Researcher: The target is alpha-latrotoxin-associated low molecular weight protein-2 from Latrodectus tredecimguttatus.

Target sequence: QDSLDPAEFGCADDVNQAELLKNNDICLQCEDLHKEGVVFSLCKTNCFTTEYFQHCVKDLEEAKKEPPE

Starting nanobody: QLQLVESGGGLVQPGGSLRLSCAASGFTFSDYYMAWVRQPHGKGLEYIATISRGGRRKWYSDSVKGRFTISRDNAKNTLYLQMNSLKPEDTAMYYCAKTIHFATGFVIITYKGQGTQVTVSS

A model of the two together, with the target as the first chain:
């Protein structure tokens, strides 16, 4: 994914594409961590400004500290 | 296909005990935090206990702490709730729930079973 449509995320047309790609990747990793499709939708909502994005960031930080299994 | 089936509810006197079971199918049970939630008649859902994927971390609401014990057997795809020292205010429909548990402590229910009724009455 080299570029993303800001409208699909509720973001302004002039949003930074590097930041959009980074945040999209955070939400995809969060969905993979929880194995639930709704996680991506919640995480990306309103241009990544909801508490779900913050929950996902925290989860990914914690997952890096603890190996799976 | 996804199923959570609660059992073990019934009528019990105050001070009594009950053990609820929840049989899970249609998903990889051991991948998910699970919860028991309850709904007294005419009221909203109350989270009462949650348990981590491996069963080592547990949380209880203040209303049940010390009286209820959540547990799981991942080999049997079964969630349990041991309820001791039951009170009339524990009367409710009890549901087994598949959840998303965030490291922040926030919890989302993604699927809830049909429930089993617990009635505590003299």
């Amino acid at each position: 994914q080299d570029s993303l449509d800001p409208a699909e995320f509720g973001c302004a047309d002039d949003v930074n594409q590097a930041e959009l790609l980074k945040n999209n990747d955070i939400c995809l990793q969060c969905e993979d961590l929880h194995k639930e499709g709704v996680v991506f939708s919640l995480c990306k909502t309103n241009c990544f400004t909801t508490e779900y994005f913050q929950h996902c960031v925290k989860d990914l930080e914690e997952a890096k500290k603890e190996p799976p299994e | 296909q996804l199923q959570l089936v609660e059992s073990g509810g019934g009528l019990v006197q105050p001070g009594g005990s009950l053990r609820l079971s929840c049989a899970a199918s249609g998903f990889t049970f051991s991948d998910y935090y699970m919860a028991w939630v309850r709904q007294p008649h005419g009221k909203g859902l109350e989270y009462i206990a949650t348990i981590s994927r491996g069963g080592r971390r547990k949380w209880y609401s203040d209303s049940v702490k010390g009286r209820f014990t959540i547990s799981r057997d991942n080999a049997k795809n079964t969630l349990y709730l041991q309820m001791n020292s039951l009170k009339p205010e524990d009367t409710a429909m009890y549901y087994c729930a598949k959840t998303i548990h965030f490291a922040t402590g926030f919890v989302i229910i993604t699927y809830k079973g049909q429930g089993t009724q617990v009635t505590v009455s003299s």

Modeller: Every structure and binding outcome here is computed, not measured.

Researcher: Numbering sequentially along each chain, what does R53->K/R56->K/H101->F do to the binder?

Modeller: R53 grazes target L33 and H34, R56 has no stable partner, and H101 grazes target H34 and D59. Predicted affinity increases, making this the parent sequence on which further mutations build. K53 hydrogen-bonds to the backbone of target L33, K56 just reaches target E69, and F101 keeps the histidine's light contacts. The hydrogen bond may help, but no mutation can be credited alone.

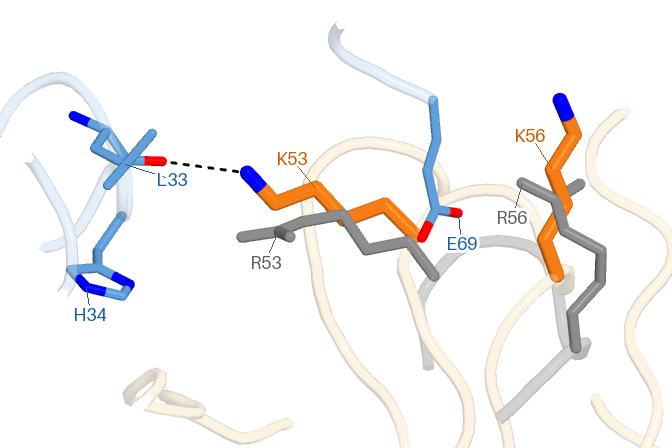
R53->K and R56->K, with old side chains gray, new ones orange, and target L33, H34 and E69 blue. Throughout, dashed lines are the polar contacts of just the one model drawn; some don't hold up in repeat predictions, and the text doesn't count them.

Researcher: What about I100->V/F106->V?

Modeller: I100 rests against target H34, E36 and V39, and F106 against target Y52 and H55. The variant scores above the parent sequence and replaces it. V100 keeps the same partners, while V106 retains only H55. Binder F102 gains target Y52, A103 shifts its packing from target D59 and E62 to K58, and T110 loses a hydrogen bond to target E36. Smaller side chains may let the loop settle better against the target's helices.

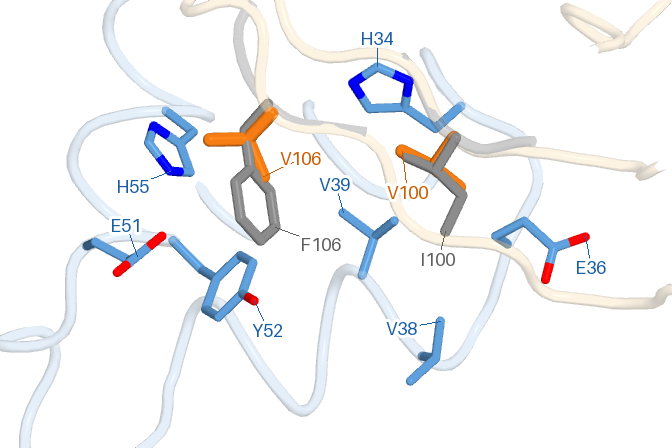
I100->V and F106->V with target H34, E36, V39, Y52 and H55.

Researcher: How does F29->I/R57->S fare?

Modeller: F29 makes no lasting target contact, and R57 only brushes target E69. Predicted affinity is about unchanged, so the parent sequence stays. Both replacements behave like the old residues. Binder G55 gains a backbone hydrogen bond to target E69 and A103 packs against target D59, but I108 loses target Y52, perhaps an even trade.

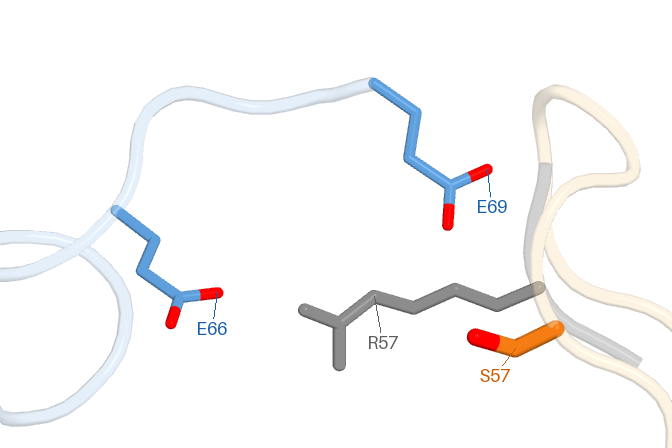
R57->S with target E66 and E69.

Researcher: And Y33->W/R57->S?

Modeller: Y33 has no steady partner on the target, while R57 skims target E69. The pair is predicted to be harmless, but is not kept. Neither new residue holds a target contact, so there is probably little to gain or lose.

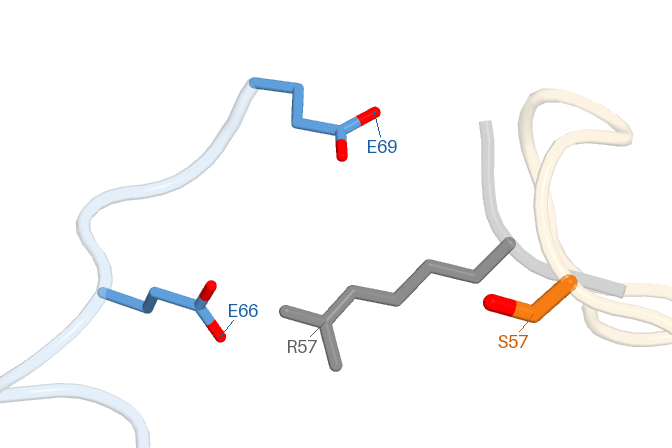
R57->S shown beside target E66 and E69.

Researcher: What happens with K56->S/V100->I?

Modeller: K56 lightly touches target E69, and V100 sits against target H34, E36 and V39. This scores below the parent sequence and is dropped. I100 keeps those partners, S56 and the binder's G55 backbone hydrogen-bond to E69, and R57 meets target E66. Binder A103 shifts its packing from target K58 back to D59. The larger isoleucine may nudge the loop, outweighing the added bonds.

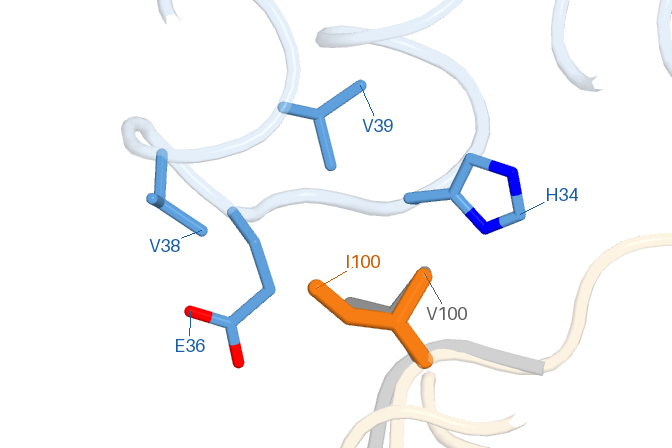
V100->I among target H34, E36, V38 and V39.

Researcher: What does S52->R/R57->S do?

Modeller: S52 hydrogen-bonds to target E69, which R57 grazes. The variant is predicted to impair binding and is set aside. R52 only skims target E66 and E69, and S57 has no stable contact. Binder A103 loses target K58, although T110 regains its hydrogen bond to target E36. Since R57->S is tolerated in other pairings, losing the small serine's bond is the likelier cause, despite arginine's complementary charge.

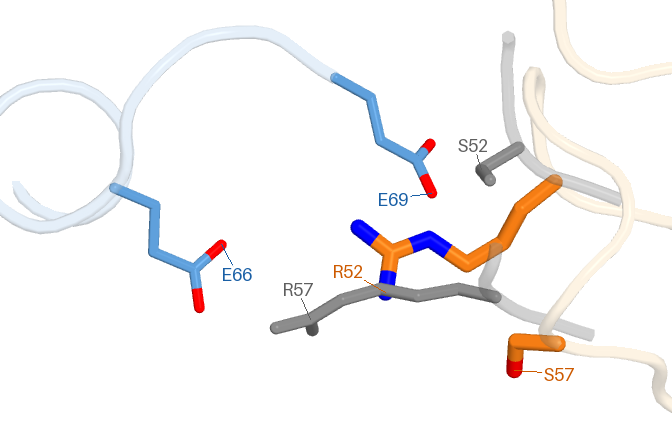
S52->R and R57->S with target E66 and E69.

Researcher: How about D31->K/R57->S/T104->S?

Modeller: D31 lies against target K35, and R57 brushes target E69. T104 hydrogen-bonds to target H55 and packs against it and K58. Predicted affinity decreases sharply, and the parent sequence stands. K31 and S57 hold no contacts, and binder Y32 stops packing against K35. S104 keeps H55 but loses K58. Repulsion between lysines and the loss of threonine's methyl group could both contribute.

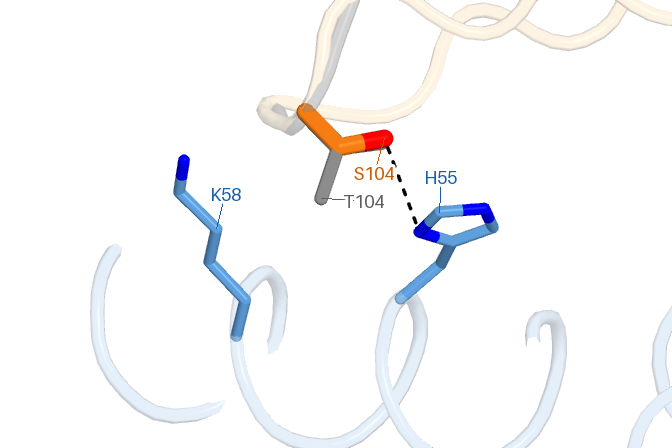
T104->S with target H55 and K58.

Researcher: What comes of Y33->W/K56->S?

Modeller: Y33 lacks a lasting target contact, and K56 just reaches target E69. The variant scores level with the parent sequence and is not adopted. W33 remains unengaged, while S56 hydrogen-bonds to E69 and binder S52 packs against it. This tolerance of S56 points to isoleucine as the likely liability in K56->S/V100->I.

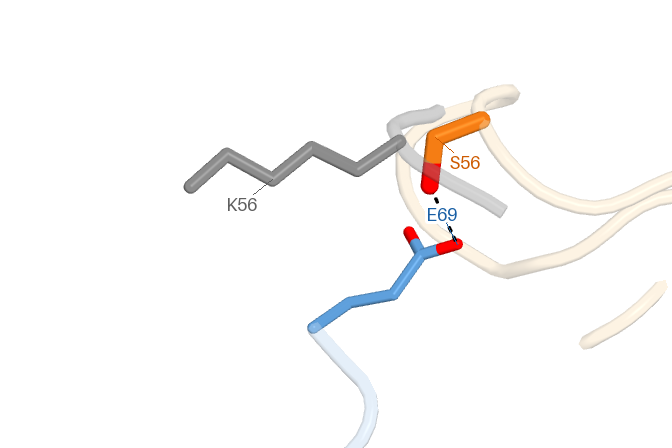
K56->S with target E69.

Researcher: And G55->K/R57->K?

Modeller: Both old residues graze target E69. Predicted affinity hardly moves, leaving the parent sequence in place. Both lysines brush E69, and K57 also brushes target E66. These glutamates lie in the target's terminal loop, where flexibility and water may blunt charge attraction.

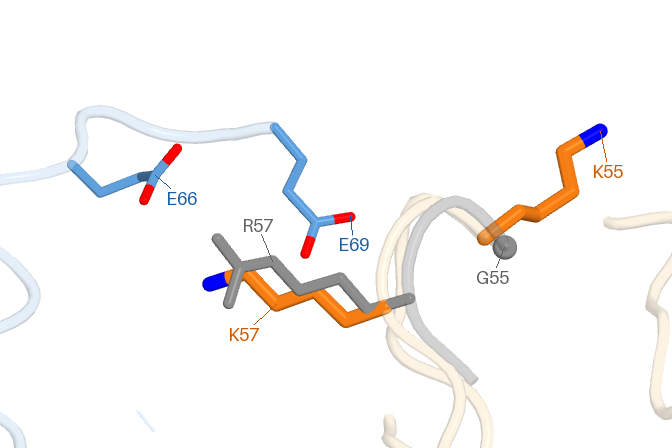
G55->K and R57->K with target E66 and E69.

Researcher: What about V100->I/F101->W/V106->P?

Modeller: V100 nestles against target H34, E36 and V39, F101 skims target H34 and D59, and V106 meets target H55. This scores far below the parent sequence and is discarded. No reliable bound arrangement emerges, so contacts cannot explain the result. Added bulk or proline's backbone constraint might distort the loop.

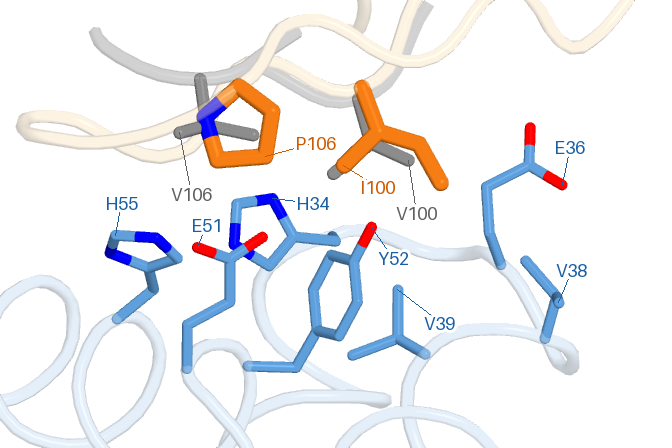
V100->I and V106->P with target H34, E36, V39, Y52 and H55.

Researcher: How does R57->N/F102->K turn out?

Modeller: R57 touches target E69 lightly, whereas F102 packs among target H34, Y52, H55 and D59. The pair is predicted to be very harmful and is rejected. N57 holds no contact. K102 forms a salt bridge with target E62 and packs against D59, to which its backbone also hydrogen-bonds. Binder F101 takes up Y52 and H55, and K56 forms a salt bridge with E69, but T104 loses target H55 and K58. The new charge pairs apparently cannot compensate for disrupted packing.

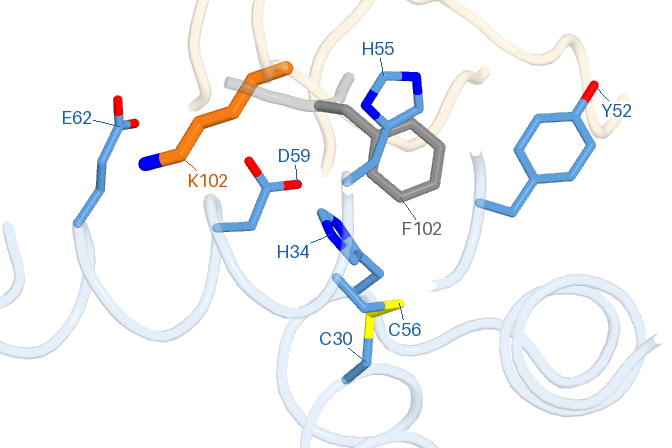
F102->K with target H34, Y52, H55, D59 and E62.

Researcher: What happens with F29->I/G55->S?

Modeller: F29 has no stable target partner, and G55 grazes target E69. Predicted affinity increases slightly, and this becomes the parent sequence. I29 is still unengaged and S55 still only grazes E69, so their contacts do not explain the gain.

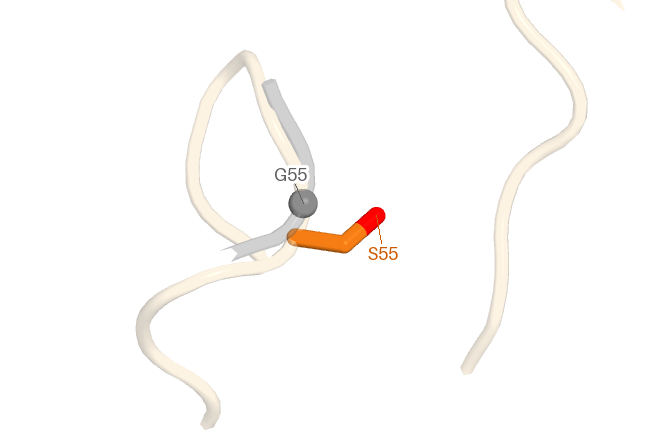
G55->S, with no target residue near enough to be drawn.

Researcher: What does R57->K/F102->S/T104->Y do?

Modeller: R57 now forms a salt bridge with target E66. F102 contacts target H34, Y52, H55 and D59, and T104 engages target H55 and K58. The variant is predicted to impair binding severely and is dropped. Its placement is too uncertain to assign contacts. Removing the central aromatic ring while enlarging a nearby side chain plausibly spoils the fit.

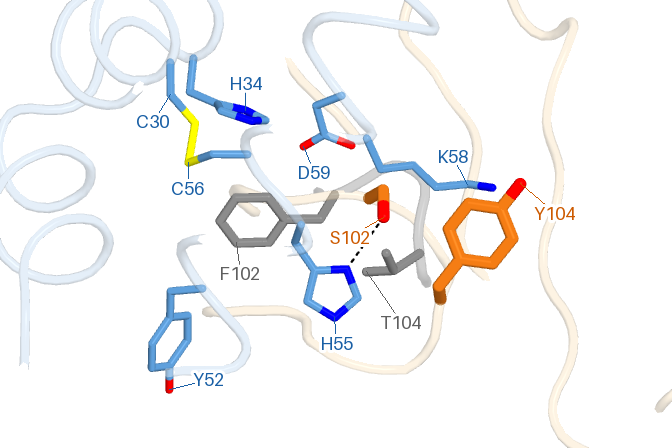
F102->S and T104->Y with target H34, Y52, H55, K58 and D59.

Researcher: How about S55->N/I108->W?

Modeller: S55 brushes target E69, and I108 leans on target Y52. Predicted affinity decreases steeply, so the parent sequence stays. There is no dependable model of the complex. Since binder position 55 accepts glycine, serine and lysine, crowding by tryptophan seems the likelier cause, though it is not isolated.

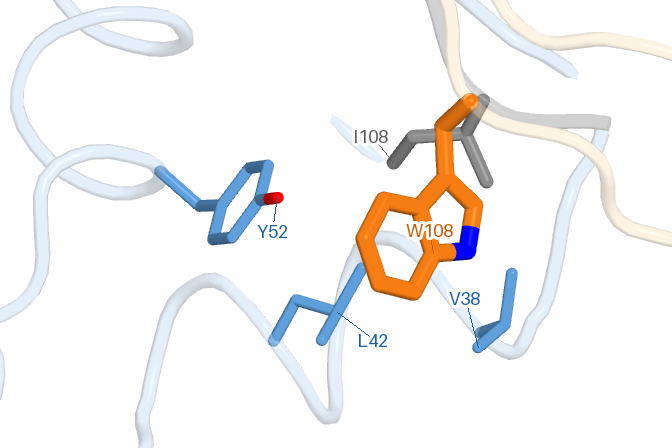
I108->W with target V38, L42 and Y52.

Researcher: And K56->N/V106->P/T110->V?

Modeller: K56 rests against target E69, V106 against target H55, and T110 against target E36. This scores far below the parent sequence and is not kept. All retain their partners, with N56 adding a hydrogen bond to E69 and P106 adding target Y52. Binder Y32 gains target E36, and F102 trades target D59 for V39. However, binder S52 loses its bond to E69, and A103 loses target K58. Proline may reshape the loop unfavorably, although both variants containing it carry other mutations.

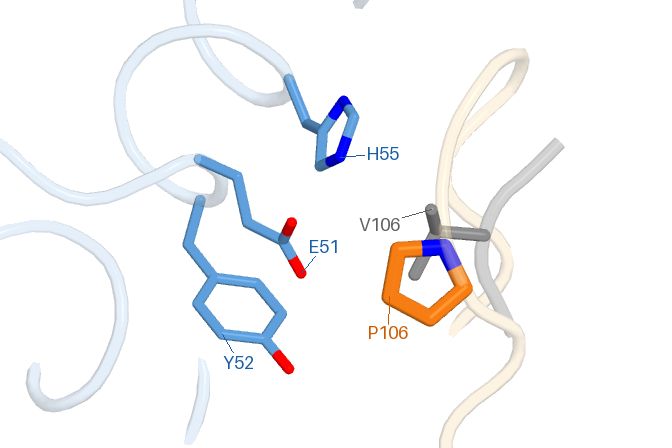
V106->P with target E51, Y52 and H55.

Researcher: Which design is best overall?

Modeller: The one carrying F29->I/R53->K/G55->S/R56->K/I100->V/H101->F/F106->V. It scores far above the starting nanobody, and its interface is predicted with confidence.

Final sequence: QLQLVESGGGLVQPGGSLRLSCAASGFTISDYYMAWVRQPHGKGLEYIATISKGSKRKWYSDSVKGRFTISRDNAKNTLYLQMNSLKPEDTAMYYCAKTVFFATGVVIITYKGQGTQVTVSS

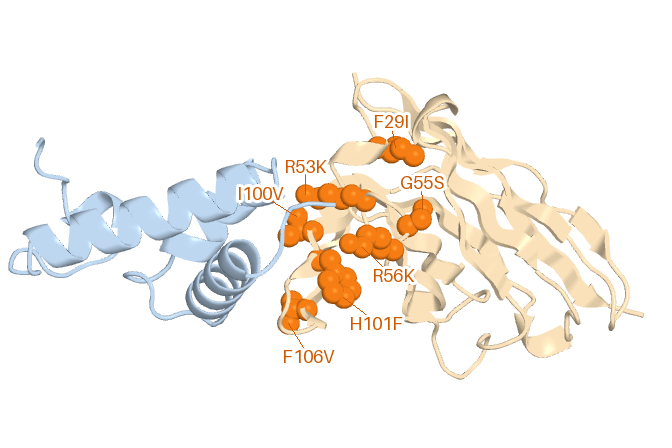
The whole final complex, with the target pale blue, the binder pale orange, and side chains that differ from the start as orange spheres.

Researcher: What does this target want from a binder?

Modeller: The predictions favor an aromatic ring at binder position 102, set among target H34, Y52, H55 and D59, with modest side chains around it. These are valines at 100 and 106, A103 with its backbone bond to target D59, T104 against target H55 and K58, and I108 against target Y52.

Around that core, they favor binder D31 and Y32 against target K35, salt bridges from binder K98 and R57 to target E36 and E66 respectively, and a small hydrogen-bond donor at binder 52 for target E69. Binder positions 55 to 57 tolerate several substitutions, but extra bonds to E69 bring no consistent predicted gain.

They disfavor replacing binder F102, adding bulk at 52, 100 or 108, and introducing lysine at 31 or proline at 106, although each warning is inferred from mutations made in combination.